# Reshaping a nanobody against pullulanase

The target is pullulanase from Sporosarcina, or possibly one domain of it.

Target sequence: MQIVNGTVEELIDPTGIIEGQRYEVLLTVKVDEEDELFNEEGTGLRMLYSVKDGQRKMLTYQFYELATGSPFDVEWDEEEQAAAEQYSTGLFPAL

Starting nanobody (VHH): EVQLLESGGGEVQPGGSLRLSCAASGFTFSRYVMSWYRQAPGKQREWVSTIYLNDKPTYAESVKGRFTISRDNAKNTLYLQMSSLRAEDTAVYYCAKLKGNRGWLAIYGYGLDYWGQGTLVTVKP

In silico complex, binder last:
């Protein structure tokens, strides 16, 4: 899995109940044609982060089809997780 | 102006079925992820189901296997087929338009853009 690019966006809590700040990270990834994540129109990886008391924590993630937003029912392995979280760290401003 | 008009609610016995509809206007319906939410009396609004641009459905665990979300892009209409209804399904049901592809966070309430006035479903005890 190769990460091509990514973005980060702060999520606004309409209720005002949730503690800390939430961020959506969207990554574009490339995989081999034989991979179960392969999609001709492109594959994404999205992550929900929490930032509270200067601590950033990944809460959940999902692979999806870029064109449709539709989720894949596929879990990442340790190498994919490490690569995605390392890339995502570079998207946030320096703490 | 975005409008979402739910219909098809009513009173049913336990084990019954209803089909809800949501007529959409004021946006390009086929380009948005759509969801159903519900709110029971005295409770917080909860996510029920989301349909993605390729018509792939997702469901809350409480309704999985009993409810079916679908849509007809030619008619700008979202549907919720409910079966095996239970008393705990009693609620006002809302059709919702989401921002972008934020359907994956619908269970947390993120990405809600517009929703309708709702339609009441009452399942007798």
């Amino acid at each position: 899995m190769q990460i091509v690019n990514g973005t980060v966006e702060e999520l606004i809590d309409p209720t005002g109940i949730i503690e800390g700040q939430r961020y959506e990270v969207l990554l574009t990834v490339k995989v081999d044609e034989e991979d179960e994540l392969f999609n001709e129109e492109g594959t994404g990886l999205r992550m929900l982060y929490s930032v509270k008391d200067g601590q950033r924590k990944m809460l959940t993630y999902q692979f999806y089809e870029l064109a449709t937003g539709s989720p894949f029912d596929v879990e990442w392995d340790e190498e994919e997780q490490a690569a995605a979280e390392q890339y995502s760290t570079g998207l946030f401003p320096a703490l | 102006e975005v409008q979402l008009l739910e219909s098809g609610g009513g009173e049913v016995q336990p084990g019954g079925s209803l089909r809800l509809s949501c007529a959409a206007s004021g946006f390009t319906f086929s380009r948005y992820v759509m969801s159903w939410y519900r709110q029971a009396p005295g409770k917080q609004r909860e996510w029920v189901s989301t349909i993605y641009l390729n018509d792939k459905p997702t469901y809350a665990e409480s309704v999985k296997g009993r409810f079916t979300i679908s849509r007809d892009n030619a008619k700008n209409t979202l549907y919720l087929q409910m079966s095996s209804l239970r008393a705990e399904d009693t609620a006002v049901y809302y059709c919702a338009k989401l921002k972008g592809n934020r359907g994956w966070l619908a269970i947390y309430g993120y990405g809600l853009d517009y929703w309708g006035q709702g339609t009441l479903v009452t399942v007798k005890p």

Residues are numbered sequentially along each chain, not by an antibody scheme. All structures and binding outcomes here are computed predictions, not measurements.

The site combines strands and loops. In the binder's third complementarity-determining loop, CDR3, Trp104 lies across target strand residues Arg46 to Leu48 and Thr60 to Gln62, and hydrogen-bonds to target Glu24. CDR3 also reaches the target loop around Leu11, while CDR2 meets the target loop from Thr68 to Pro71. Each variant alters the binder, starting from the best design so far.

## Glycine in place of Leu105

Leu105, in CDR3, rests against target Leu48. Glycine here is predicted to destabilize binding.

Gly105 only grazes target Glu24. Binder Asn101 and Trp115 gain contacts, but Trp104 loses its hydrogen bond and Lys56 its packing against target Pro71. Leucine probably both covers a hydrophobic patch and helps position its neighbor.

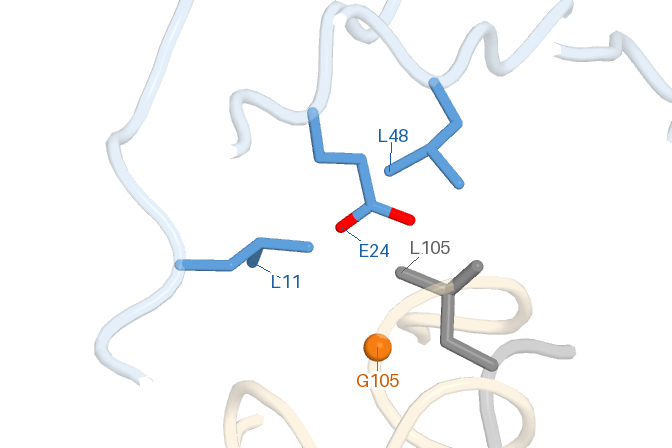
Glycine in place of Leu105, with the old side chain gray, the new residue orange, and target Leu11, Glu24 and Leu48 blue. Throughout, dashed lines are the polar contacts of just the one model drawn; the text counts only contacts that most of the models share.

## Aspartate in place of Tyr52, glutamine in place of Asn101

Tyr52, in CDR2, covers target Gly69, Ser70 and Pro71, and Asn101, in CDR3, touches the same glycine. Modelled with the target, this variant seems a weaker binder.

It cannot be placed reliably, so its contacts are unknown. Trading a broad ring for a small charged group may be costly, but the two effects cannot be separated.

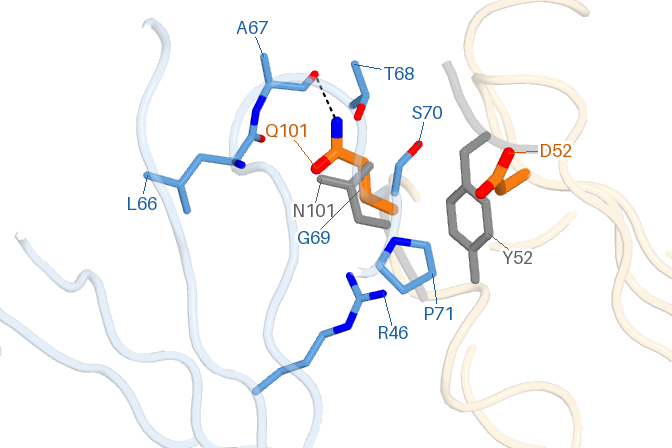
Aspartate in place of Tyr52 and glutamine in place of Asn101, with target Arg46 and Leu66 to Pro71.

## Glycine in place of Pro57

Pro57, in CDR2, has no lasting contact with the target. With glycine, predicted association is favored over the starting design, and the replacement is kept.

Gly57 makes no lasting contact either. Proline restricts the backbone whereas glycine frees it, so CDR2 may settle more comfortably.

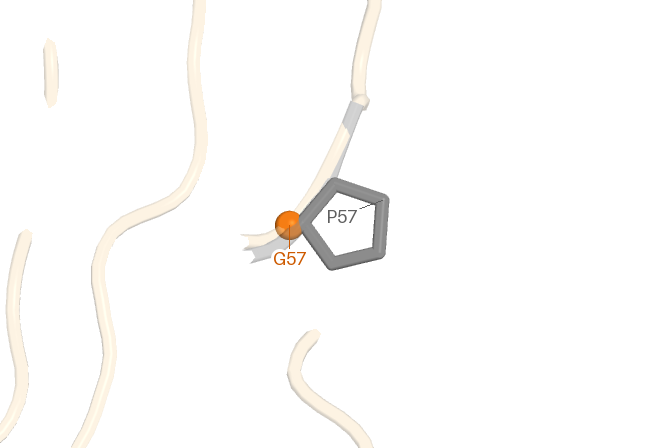
Glycine in place of Pro57, with no target residue near enough to draw.

## Histidine in place of Asn54, methionine in place of Tyr108

Asn54, in CDR2, touches target Thr68 and hydrogen-bonds to target Ser70. Tyr108, in CDR3, meets target Leu48. The computed verdict on the pair is destabilizing for binding.

His54 and Met108 keep the packing partners, but the Ser70 bond disappears, as does a backbone hydrogen bond between binder Leu53 and target Thr68. Histidine may fit this loop poorly, though methionine could share the blame.

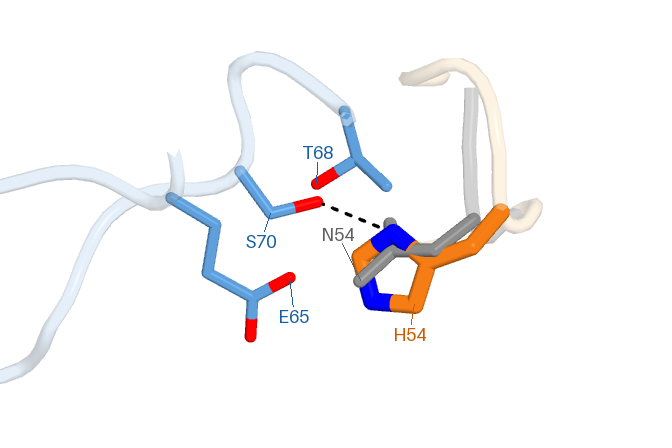
Histidine in place of Asn54, with target Glu65, Thr68 and Ser70.

## Glycine in place of Leu98

Leu98, at the base of CDR3, does not steadily touch the target. The modelled variant appears to bind more weakly.

Gly98 also stays clear. Binder Asn101 gains contact with target Gly69, but binder Arg102 leaves target Leu11, and Trp104 leaves target Leu48. The loop's base seems to influence how its tip sits.

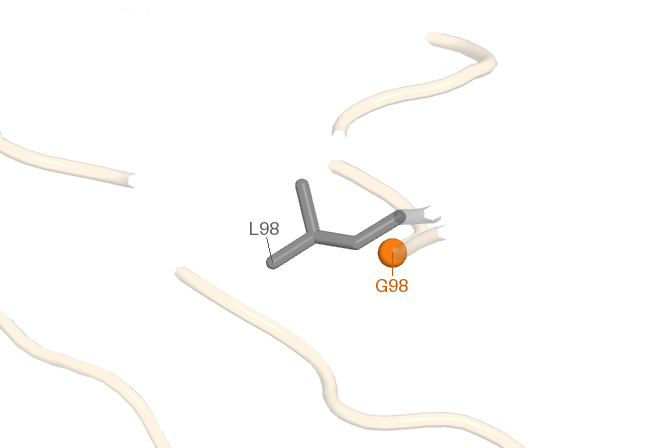
Glycine in place of Leu98, with no target residue close enough to show.

## Serine in place of Leu105

Leu105 makes a nonpolar contact with target Leu48. With serine, predicted association is disfavored relative to the best design so far.

Ser105 merely brushes target Leu11 and Glu24. Binder Tyr110 gains target Asp13, but Arg102 loses target Leu11, and Trp104 loses its hydrogen bond and its contact with target Met47. Like glycine, serine probably offers too little hydrophobic surface.

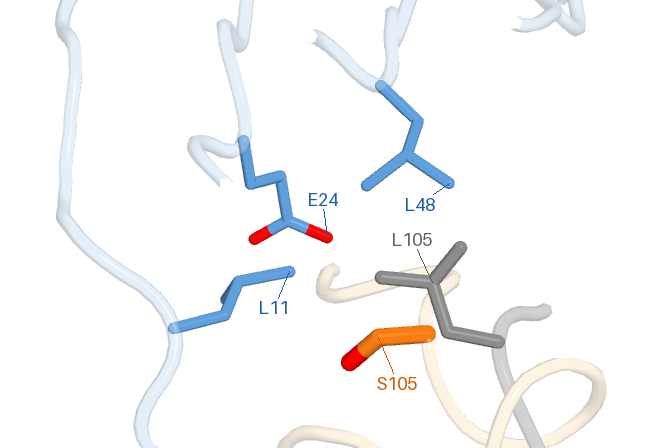
Serine in place of Leu105, with target Leu11, Glu24 and Leu48.

## Methionine in place of Arg102

Arg102, in CDR3, forms salt bridges with target Glu9 and Glu24 and leans on target Leu11. The replacement is predicted to be neutral for binding and is not kept.

Met102 retains only the Leu11 contact. The salt bridges apparently bring little net benefit, perhaps because pairing charges means stripping water from them.

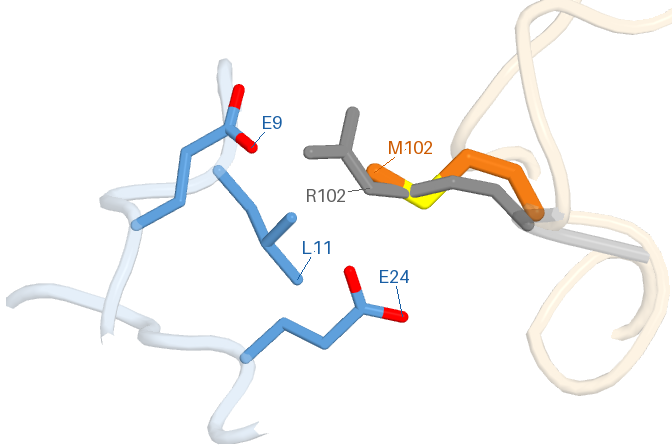
Methionine in place of Arg102, with target Glu9, Leu11 and Glu24.

## Serine in place of Thr58

Thr58, in CDR2, just reaches target Pro71. In the modelled complex, the serine variant looks like a weaker binder.

Ser58 has no steady target contact. So faint a lost contact explains little, but threonine's branched side chain may help hold the backbone extended.

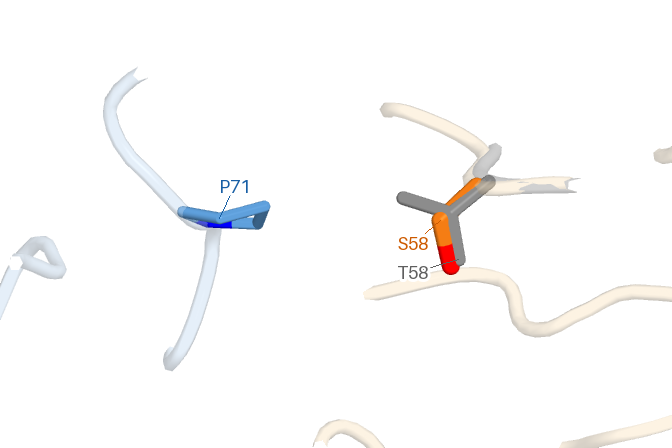
Serine in place of Thr58, with target Pro71.

## Valine in place of Leu105

Leu105 sits against target Leu48. For the binder carrying valine, computed association is less favorable than for the best design so far.

Val105 still touches Leu48, so the contacts alone do not explain the loss. Valine is shorter and branches nearer the backbone, suggesting that shape matters alongside hydrophobicity.

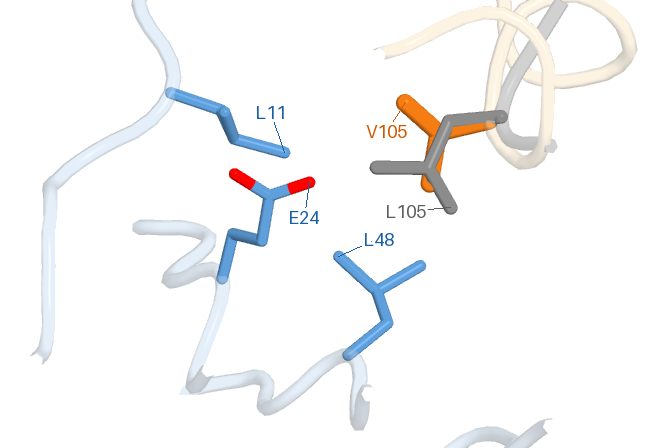
Valine in place of Leu105, with target Leu11, Glu24 and Leu48.

## Serine in place of Arg31, asparagine in place of Arg102

Arg31, in CDR1, has no stable target contact, while Arg102 pairs with target Glu9 and Glu24 and touches target Leu11. Together the replacements are predicted to stabilize binding, and both are carried forward.

Ser31 remains off the interface. Asn102 hydrogen-bonds to target Glu24 and Arg46, and binder Asn101 gains a bond to the backbone of target Leu66. A neutral amide, both donor and acceptor, may suit this patch of mixed charge, but neither replacement can be credited alone.

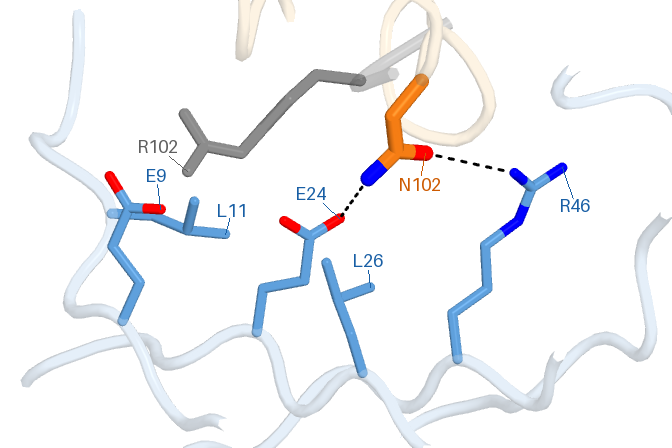
Asparagine in place of Arg102, with target Glu9, Leu11, Glu24, Leu26 and Arg46.

## Valine in place of Thr58

Thr58 lightly touches target Pro71. The modelled valine variant seems no different as a binder, so threonine stays.

Val58 makes the same glancing contact. Valine shares threonine's branching and serine its hydroxyl, so branching appears to be the useful feature.

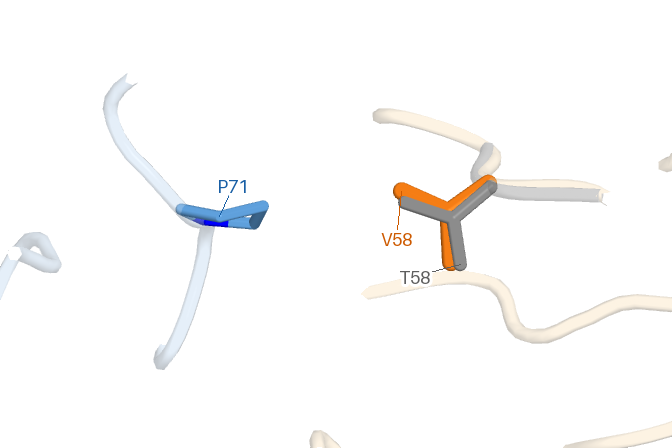
Valine in place of Thr58, with target Pro71.

## Proline in place of Ile107

Ile107, in CDR3, makes no persistent target contact. With proline, predicted association is on par with the best design so far, which stands.

Pro107 is likewise uninvolved, and the loop seems to tolerate a constrained backbone here.

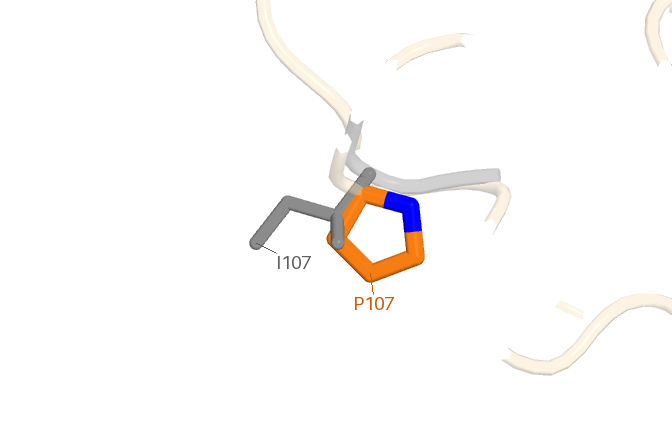
Proline in place of Ile107, with no target residue within drawing range.

## Isoleucine in place of Val33

Val33, in CDR1, has no regular partner on the target. The computed effect of isoleucine is to destabilize binding.

Ile33 skims target Thr68. The added bulk might crowd neighboring loops, although the contacts give no clear cause.

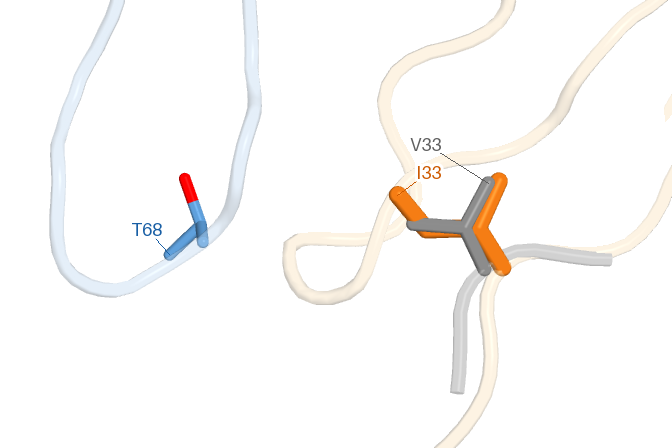
Isoleucine in place of Val33, with target Thr68.

## Glycine in place of Leu98, alongside Ser31 and Asn102

Leu98 still lacks a steady target contact. Modelled in this background, the glycine variant appears to be a stronger binder and becomes the best design so far.

Gly98 gains no contact, and binder Asn102 loses its bond to target Arg46, so contacts do not explain the gain. The same replacement was unfavorable with arginines at 31 and 102, suggesting that the value of flexibility depends on the surrounding sequence.

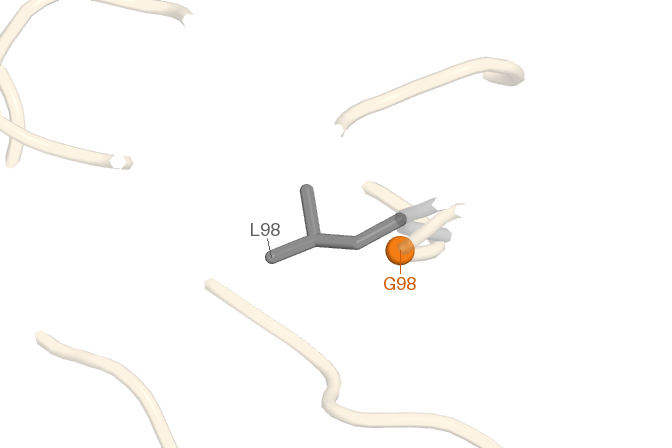
Glycine in place of Leu98, with no target residue near enough to appear.

## Lysine in place of Asn101, phenylalanine in place of Leu105

Asn101 hydrogen-bonds to the backbone of target Leu66 and Ala67 and touches target Thr68 and Gly69. Leu105 meets target Leu48. With both replacements, predicted association is strongly disfavored.

Lys101 keeps only the Leu66 bond. Phe105 spreads over target Leu11, Glu24 and Leu48, and binder Thr58 and Tyr110 gain packing, yet Asn102 and Trp104 both lose their hydrogen bonds to target Glu24. The extra packing probably cannot repay the lost bonds, though either replacement could be responsible.

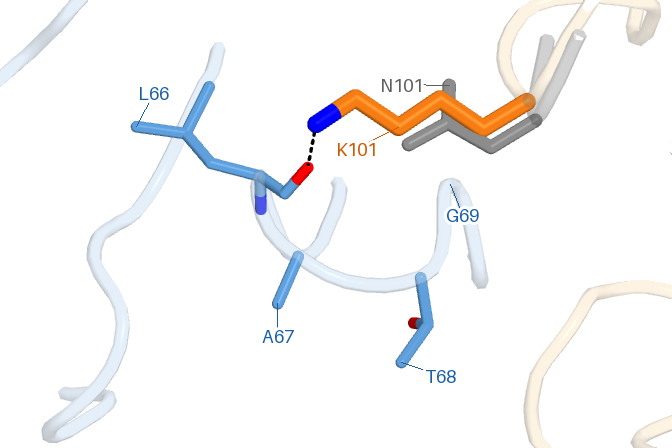
Lysine in place of Asn101, with target Leu66, Ala67, Thr68 and Gly69.

## Leucine in place of Tyr110

Tyr110, in CDR3, lies over target Leu11, Ile12 and Pro14. Leucine is predicted to be severely destabilizing for binding.

Leu110 touches target Leu11 and Asp13 but misses Ile12 and Pro14. A flat aromatic ring likely covers this loop better, particularly against proline.

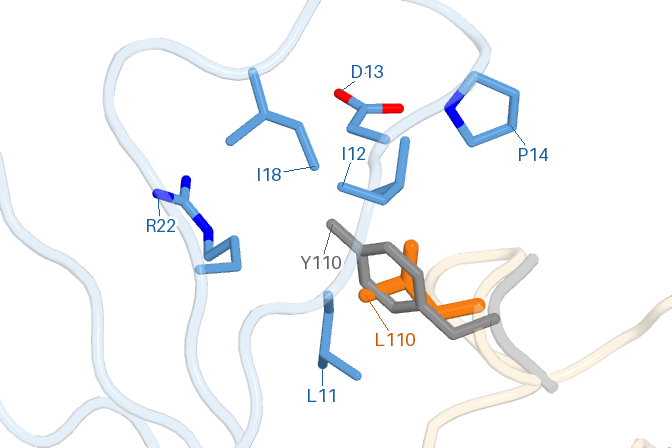
Leucine in place of Tyr110, with target Leu11 to Pro14, Ile18 and Arg22.

## The resulting design

Best design overall: EVQLLESGGGEVQPGGSLRLSCAASGFTFSSYVMSWYRQAPGKQREWVSTIYLNDKGTYAESVKGRFTISRDNAKNTLYLQMSSLRAEDTAVYYCAKGKGNNGWLAIYGYGLDYWGQGTLVTVKP

It carries serine in place of Arg31, glycine in place of both Pro57 and Leu98, and asparagine in place of Arg102. Its predicted binding is far better than that of the starting design, and its interface is modelled with confidence.

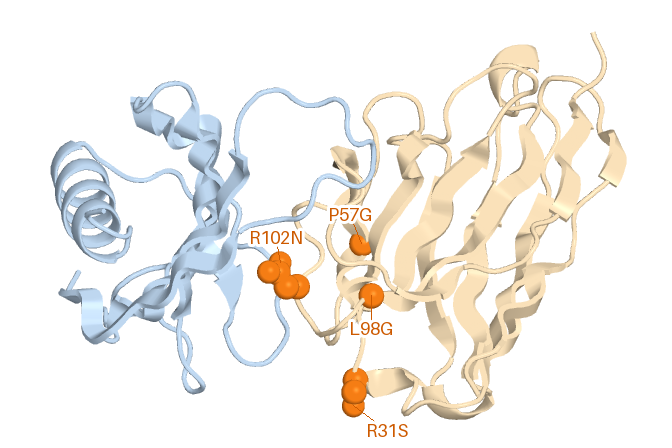
The whole final complex, with the target pale blue, the binder pale orange and the changed side chains as orange spheres.

## What this target wants from a binder

The predictions favor a hydrophobic CDR3 core, with Trp104 across the strands, Leu105 and Tyr108 against target Leu48, and aromatic Tyr110 over the target loop from Leu11 to Pro14. Compact amides supply hydrogen bonds: binder Asn101 to the target backbone at Leu66 and Ala67, and Asn102, together with Trp104, to target Glu24. In CDR2, Tyr52, Leu53, Asn54 and Lys56 hold target Thr68 to Pro71 through packing and hydrogen bonds.

Behind the interface, the predictions favor glycine at binder position 57, threonine or valine at 58, and glycine at 98 once Ser31 and Asn102 are present. They argue against shrinking Leu105, putting leucine at 110 or isoleucine at 33, and trading the hydrogen bonds to target Glu24 and the Leu66 to Ser70 loop for extra bulk.